The target is a bacterial thiamine-phosphate synthase.

Target sequence: MNELIRGLYAIADTHLLPHQDLGNAVALALLGGASLIQYRDKSQEEKRRYQEAKSLQQICRQHQVPLIINDDTLLAAEIGADGVHLGRDDLAPSSARQILGADAIIGVSCYNELARAIAAEQAGADYVAFGRFFPSRTKPEAIQASLELLREARKKLKLPIVAIGGITTENAPQVIEAGANAVAIIGGLFKSQDIRATAAAYQQQFLSQHLPAPHSF

Starting minibinder sequence: MTPIEQVLSALFNAYHGLTVARKDYRRRYGTGNKEVYDAFDEEFAKLRKARLAAEKIKKELNS

Modelled complex:
Amino acid sequence: MNELIRGLYAIADTHLLPHQDLGNAVALALLGGASLIQYRDKSQEEKRRYQEAKSLQQICRQHQVPLIINDDTLLAAEIGADGVHLGRDDLAPSSARQILGADAIIGVSCYNELARAIAAEQAGADYVAFGRFFPSRTKPEAIQASLELLREARKKLKLPIVAIGGITTENAPQVIEAGANAVAIIGGLFKSQDIRATAAAYQQQFLSQHLPAPHSF
Amino acid sequence: MTPIEQVLSALFNAYHGLTVARKDYRRRYGTGNKEVYDAFDEEFAKLRKARLAAEKIKKELNS
């Protein structure tokens, strides 16, 4: 499980991607070496969401890469996705586990709150995510997860840690050195001129970095 | 639990059962039998329809 949650975590957000381009964009991210794919659609369009998620599941299985469904545990069950990513208002990790089974990958958004990540680990999550780490032009005042939070989290958690928010190929080394096992990228990947090459550039940051020391401890 | 909550609980248990059965089938027999996976898809579609109806009833009872 921990080995699967390492490297580029590509988030295919339908707010940013035209629906007709979704499959090709994900295939390019996979060819570039993305280690995980998340399907993220915040609409109420249940038929389209099912069709898109099922299509992505087929593509991801061809590349032997996990597909994670954002928020929607029942959609994940329906299409046979590899897991679900849960936020503040979603099912508890134990409830998602009861539906998806022992082998599912369950991730939890923890924002900038170490206590939330500790609770998620105790509740049986398979990974936790912290963000936002770096400002952006569109949200310069957004709440920031600090590199110090990440270093402390690496010491206290046994789970893989995913870093998200404002991460570029230039600043990714900072979060990887601080203890992130994976970086989650949305627009920096899927709005790029060359999705495949951009995915490869993010993934290369994990090949050139010293891996975090064991935190068990 | 209310009766509609009991219905939703039973439907969630069915999602679990089908999820585990499909995973076990895939582990043992692989992905080549289209008929079996189409049957799983049909059963999940029935569950989704029932769940949406039950959720609508629950929402109406709370309005």

Every structure and binding outcome described here is a computational prediction, not a measurement.

Q: In the binder's second helix, R48 packs against the target's E78 and forms a salt bridge with it, while L52 only grazes the target's E46. Would R48K/L52H disrupt binding?

A: No, predicted binding is about the same, and the starting design remains the parent, the best design so far and the base for the next mutant. K48 keeps the contacts with E78 and adds a salt bridge to E46, to which H52 also hydrogen-bonds. Lysine preserves the positive charge, which probably suits these acidic neighbors, but the added bonds bring no net gain.

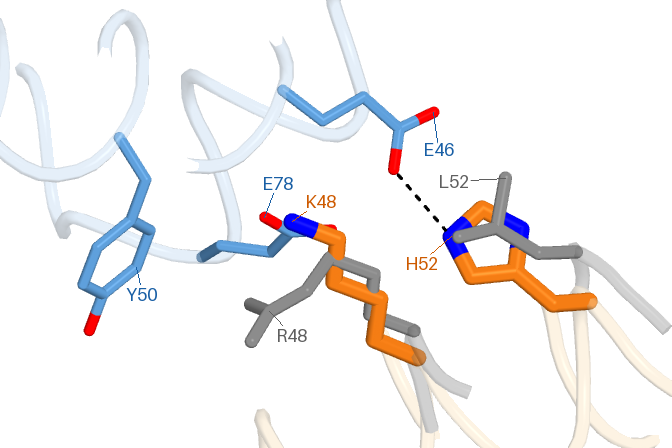
R48K/L52H beside the target's E46, Y50 and E78, with old side chains in gray, new ones in orange and target residues in blue. The close-ups each come from a single predicted structure, whose polar contacts are dashed; the text counts only contacts that most of the models share.

Q: S9, in the binder's first helix, has no steady contact with the target. What is the expected effect of S9D?

A: It is expected to diminish binding, so the parent stays. D9 finds no steady partner either, although the binder's R48 gains a salt bridge to the target's E46. The contacts do not explain the loss.

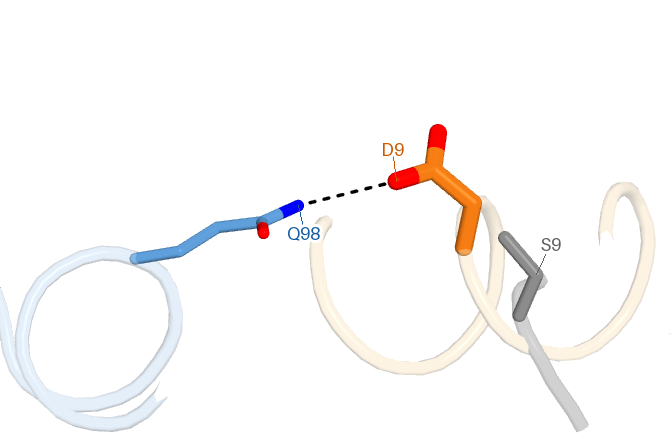
S9D with the target's Q98.

Q: The binder's R22, in the first helix, hydrogen-bonds to the backbone of the target's A77 and E78. With R22V, how would the binder fare against the parent?

A: Far worse, by prediction, and the edit is dropped. The mutant has no reliably predicted placement on the target. Arginine can reach out and donate hydrogen bonds to backbone carbonyls, so a short, nonpolar valine probably removes an anchor.

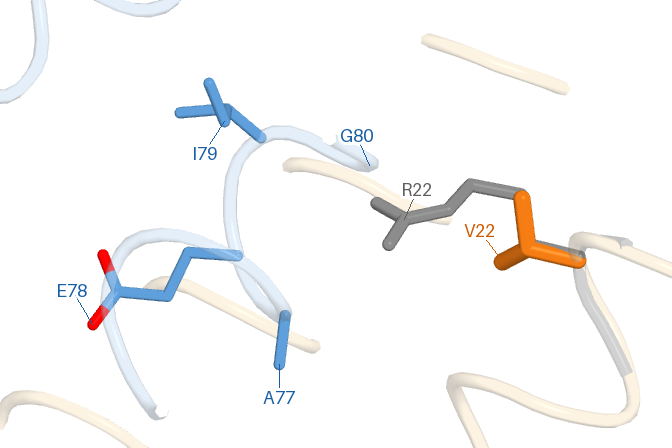
R22V overlaid on the parent's pose, with the target's A77, E78, I79 and G80.

Q: The binder's F12, in the first helix, and R51, in the second, both pack against the target's L74, and R51 also forms a salt bridge with the target's E78. If only gains in binding are worth keeping, does F12Y/R51I qualify?

A: It qualifies: predicted binding goes up, and this mutant becomes the parent. The binder shifts on the target. Y12 now rests against the target's S95, Q98 and I99, while I51 keeps the L74 contact without the salt bridge. The binder's S9 and N13 gain hydrogen bonds to Q98, H16 lets go of Q98, and T19 leaves the target's L100. Isoleucine plausibly suits a leucine neighbor, and tyrosine a partly polar patch, but neither edit can be credited alone.

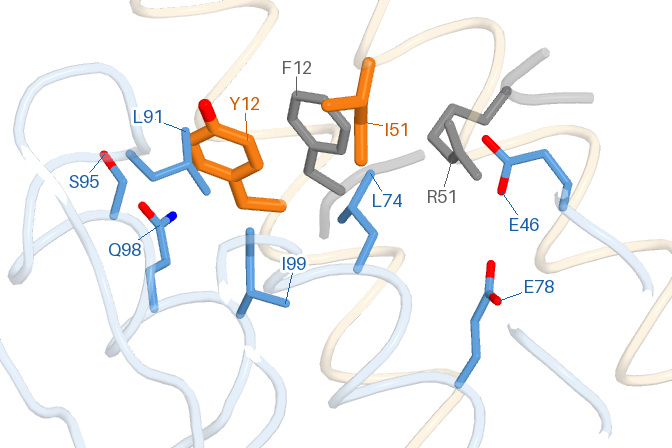
F12Y/R51I among the target's E46, L74, E78, L91, S95, Q98 and I99.

Q: In the new parent, first-helix T19 packs against the target's A77. Would T19V disrupt binding?

A: Yes, binding is predicted to weaken, and T19 is kept. V19 still touches A77, but the binder's Y15 loses its hydrogen bond to the backbone of the target's L74. Valine is close to threonine in shape, so the missing hydroxyl may be what matters.

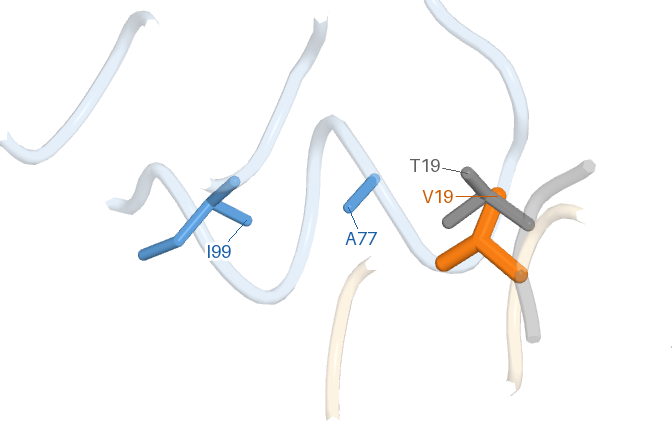
T19V with the target's A77 and I99.

Q: T19I puts a larger side chain at the same binder position, against the target's A77. What effect is expected?

A: Weaker binding is expected, and the parent is unchanged. I19 touches both A77 and the target's I99, and the binder's Y15 also gains contact with I99. More nonpolar contact is not automatically better. Like valine, isoleucine lacks the hydroxyl, which suggests a preference for a small polar residue here.

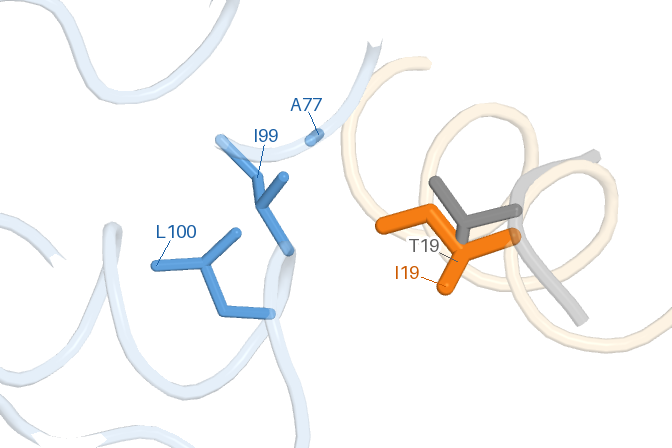
T19I with the target's A77, I99 and L100.

Q: The binder's R22 still hydrogen-bonds to the backbone of the target's A77 and E78. How would an R22G mutant compare with the parent?

A: It is predicted to bind worse, so it is set aside. G22 makes no steady contact with the target. Glycine, like valine, has no side chain able to supply those hydrogen bonds, which points to them as the reason arginine is favored.

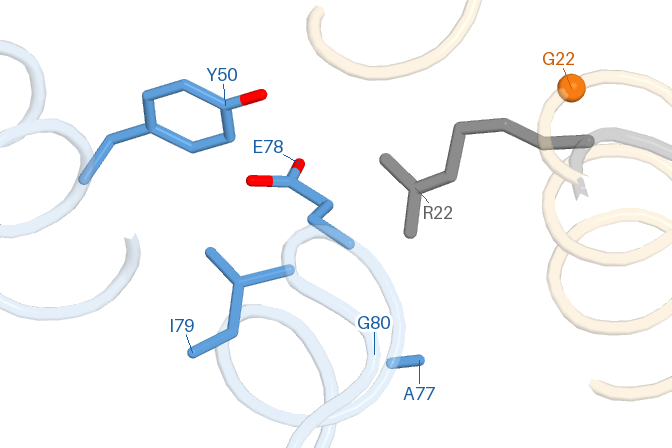
R22G near the target's Y50, A77, E78, I79 and G80.

Q: The binder's Y15, in the first helix, packs against the target's L74, A77 and E78, and hydrogen-bonds to E78 and to the L74 backbone. Does Y15R qualify as an improvement?

A: It doesn't: predicted binding falls sharply, and the parent stands. No dependable bound pose emerges. Although E78 could offer arginine a charge partner, the surface formed by L74 and A77 is nonpolar and probably a costly place to bury a charge.

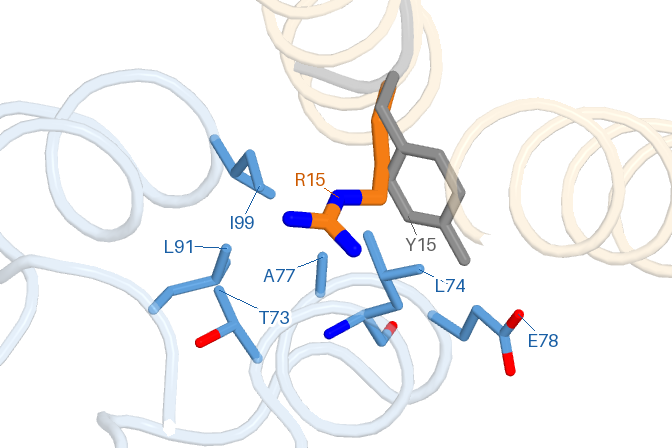
Y15R overlaid on the parent's pose, with the target's T73, L74, A77, E78, L91 and I99.

Q: In the parent, R48 forms salt bridges with the target's D72 and E78 and lies against its L74. Would R48N disrupt binding?

A: Yes, severely, according to the prediction, and the edit is discarded. The mutant cannot be placed on the target with confidence. Asparagine is short and neutral, whereas the lysine tolerated earlier alongside L52H is long and positive. Reach and charge both seem to count.

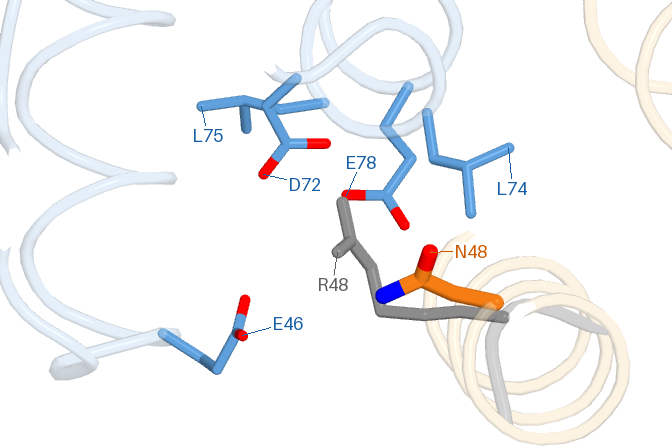
R48N overlaid on the parent's pose, with the target's E46, D72, L74, L75 and E78.

Q: The binder's Y15 packs and hydrogen-bonds across the target's L74, A77 and E78 patch, and F44, in the second helix, also packs against E78. What should we expect from Y15I/F44A?

A: Much weaker binding is expected, so neither edit is kept. The bound arrangement becomes uncertain. Isoleucine branches close to the backbone and may not reach across the patch, while alanine removes most of a neighboring side chain. Either edit, or both, could be responsible.

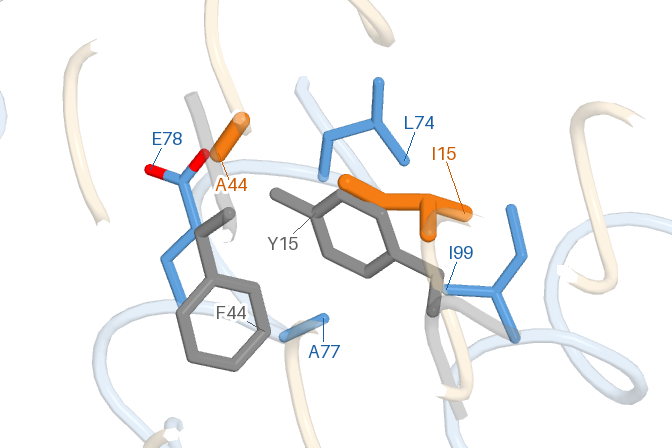
Y15I/F44A with the target's L74, A77, E78 and I99.

Q: R48D changes the binder residue that pairs with the target's D72 and E78 and touches its L74. How would this mutant fare against the parent?

A: It is expected to fare far worse, and R48 stays. The prediction again settles on no trustworthy pose. Aspartate gives up the salt bridges and would probably be repelled by the acidic partners. Since neutral asparagine also fares badly, losing the long, positive side chain may be enough.

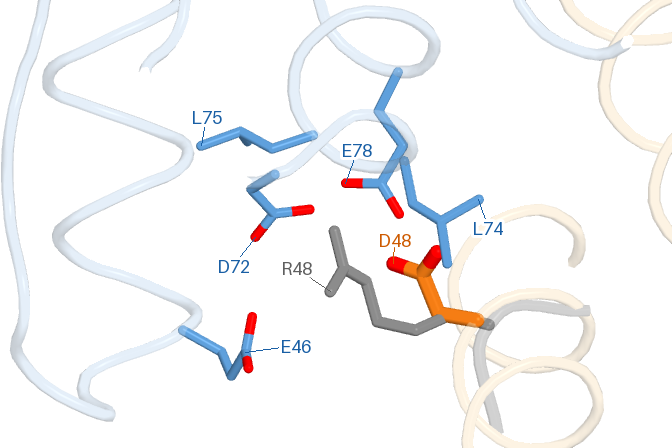
R48D overlaid on the parent's pose, with the target's E46, D72, L74, L75 and E78.

Q: The binder's S9 now hydrogen-bonds to the target's Q98 through both side chain and backbone, while E55, in the second helix, only brushes the target's L91. Does S9P/E55Y earn a place by improving binding?

A: It doesn't: predicted binding drops steeply, and the parent is retained. P9 keeps only the backbone bond to Q98. Y55 packs against L91, and the binder's Y15 gains contact with the target's I99. Proline lacks serine's hydroxyl and tends to distort helices, making it a plausible culprit, though the two edits are not tested apart.

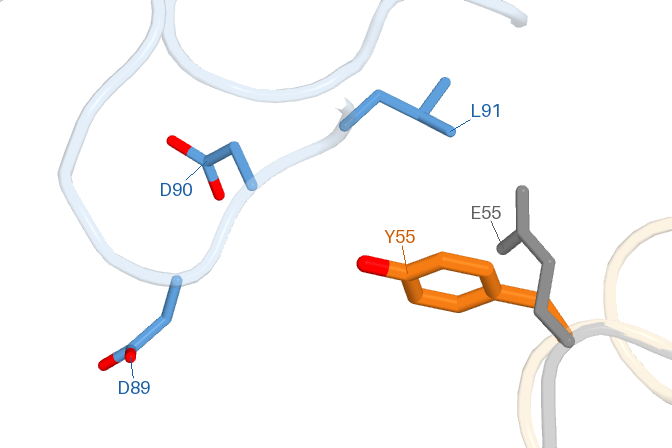
E55Y with the target's D89, D90 and L91.

Q: The binder's Y15 covers the target's L74, A77 and E78, and R26, further along the first helix, sits near a like charge, the target's R61. Would Y15R/R26N disrupt binding?

A: Yes, a large loss is predicted, and both edits are dropped. There is no convincing bound pose. Asparagine should ease the repulsion from R61, but any benefit fails to rescue Y15R, which does similar damage alone. This mutant therefore says little about position 26.

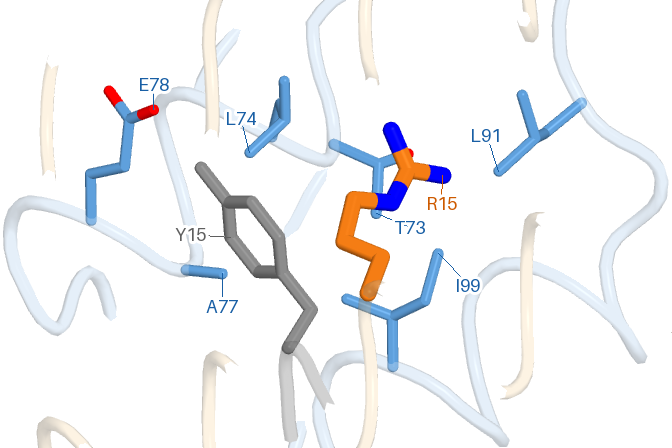
Y15R with the target's T73, L74, A77, E78, L91 and I99.

Q: D24, in the binder's first helix, makes no steady contact with the target. What is the expected effect of D24S?

A: It is expected to enhance binding, and the mutant becomes the new parent. S24 has no steady target contact either, so the contacts offer no explanation. Removing a negative charge might act indirectly, through the binder's fold or overall charge.

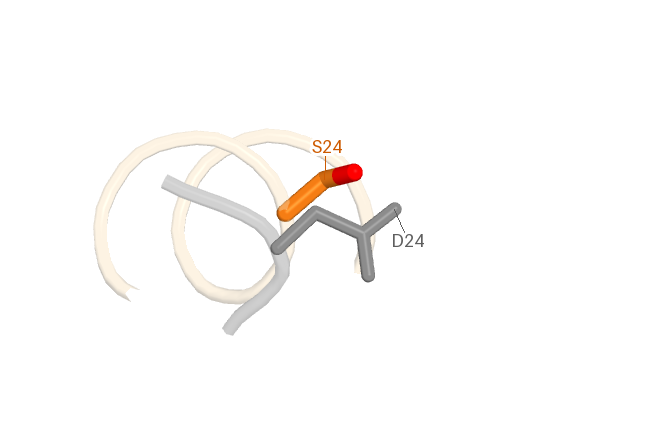
D24S, with no target residue close enough to be drawn.

Q: With S24 in place, the binder's T19 still packs against the target's A77. How would T19V compare with this parent?

A: It is predicted to do worse, so threonine stays. V19 keeps the A77 contact, and this time nothing is lost elsewhere. The bond that Y15 lost in the earlier T19V mutant thus cannot be the whole explanation. A preference for the hydroxyl fits each result, though no target partner for it is evident.

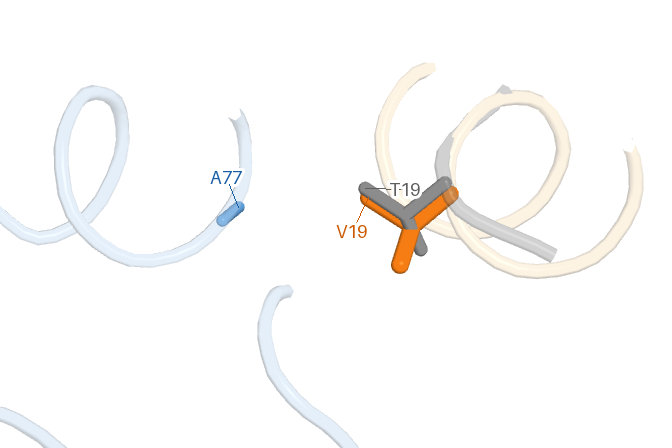
T19V with the target's A77.

Q: In this parent, S9 hydrogen-bonds to the target's Q98 through side chain and backbone. Does S9D qualify as a gain here?

A: It doesn't: predicted binding goes down, and S9 is kept. D9 preserves the bonds to Q98, and the binder's R22 gains packing against the target's E78. Aspartate is disfavored whether or not it touches Q98, so its charge may be the problem, but the contacts do not show why.

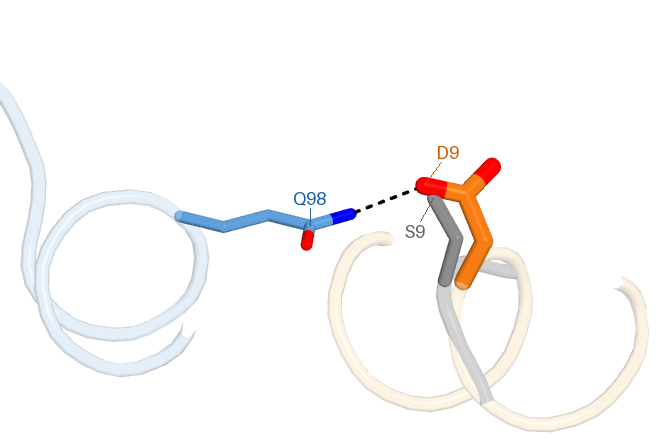
S9D beside the target's Q98.

Q: The binder's Y15 now packs against the target's L74 and A77 and hydrogen-bonds to the L74 backbone. Would Y15M disrupt binding?

A: No, it is predicted to enhance binding, and this mutant takes over as parent. M15 gives up the hydrogen bond but packs against L74, A77 and the target's I99. In the binder's second helix, D41 gains a hydrogen bond to the target's Y50 and a salt bridge to its K54, and F44 gains contact with A77. Uncharged, unbranched and flexible, methionine probably molds to this nonpolar patch and lets both helices settle.

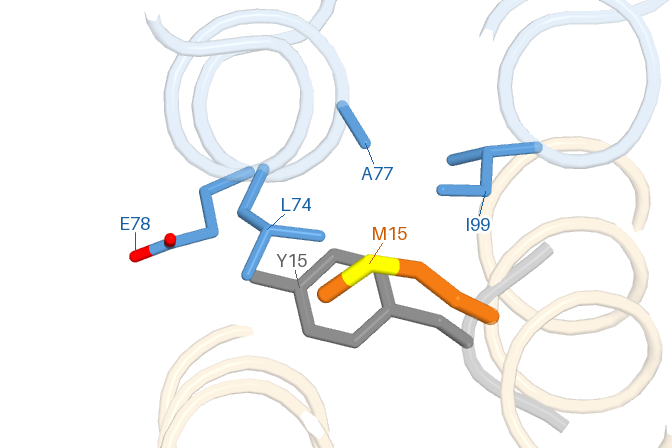
Y15M with the target's L74, A77, E78 and I99.

Q: The binder's M15 lies against the target's L74, A77 and I99, and T19 against A77. What effect is expected from M15W/T19V?

A: Binding is expected to diminish greatly, and the parent stays. W15 keeps methionine's partners and adds the target's E78, while V19 still touches A77. However, the binder's R22 loses its bond to the A77 backbone, D41 loses its bond to the target's Y50, and R26 moves away from the target's R61. Bulky tryptophan may wedge the surfaces apart, but T19V is unfavorable alone in earlier parents, so the blame cannot be assigned cleanly.

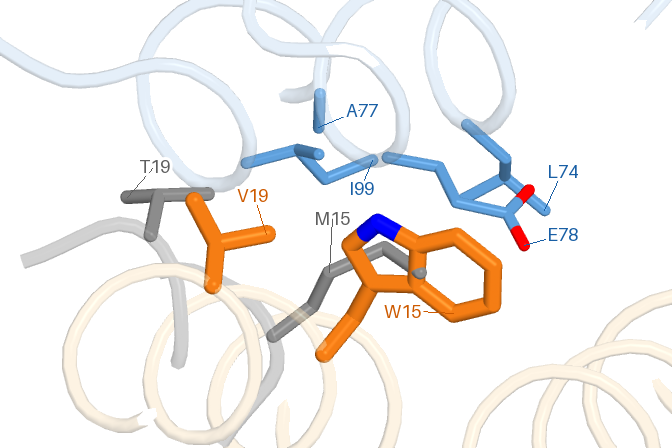
M15W/T19V with the target's L74, A77, E78 and I99.

The best design overall carries F12Y/Y15M/D24S/R51I. It is predicted to bind far better than the starting design, with a confidently modelled interface.

Final sequence: MTPIEQVLSALYNAMHGLTVARKSYRRRYGTGNKEVYDAFDEEFAKLRKAILAAEKIKKELNS

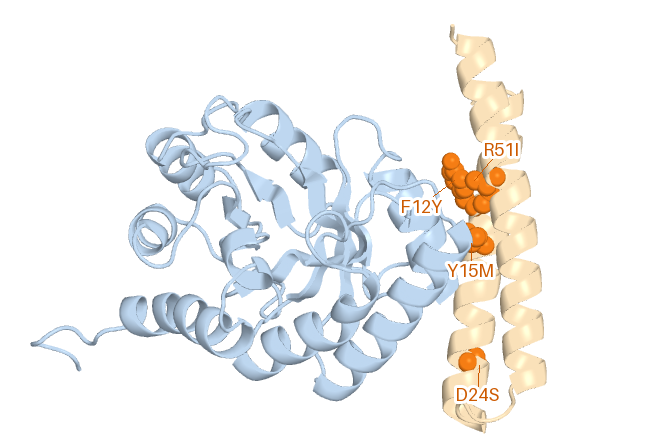
The whole final complex, with the target in pale blue, the binder in pale orange and the side chains that differ from the start as orange spheres.

The predictions favor a binder that covers the target's L74, A77 and I99 with well-fitted nonpolar side chains. Flexible methionine does best of the residues tried at binder position 15, supported by F44, I51 and L52. Y12, which arrives together with I51, extends the packing to the target's S95 and Q98.

Around this core, the predictions favor long, positive side chains at binder positions 22 and 48: arginine at 22 to reach the backbone of the target's A77 and E78, and arginine, or perhaps lysine, at 48 to meet the acidic patch around E78. Small polar residues are preferred at binder positions 9 and 19, and serine beats aspartate at 24, away from the interface. Further polar links, not tested directly, join the binder's N13, H16, K23 and D41 to the target's Q98, I99 backbone, D103 and Y50/K54, respectively.

On the binder, the predictions argue against arginine at 15, valine or glycine at 22, asparagine or aspartate at 48, valine or isoleucine at 19, and aspartate at 9. Isoleucine or tryptophan at 15, alanine at 44, proline at 9 and tyrosine at 55 are suspect, but appear only in paired edits. Added contacts alone are a poor guide, since several mutants gain them and are still predicted to bind worse.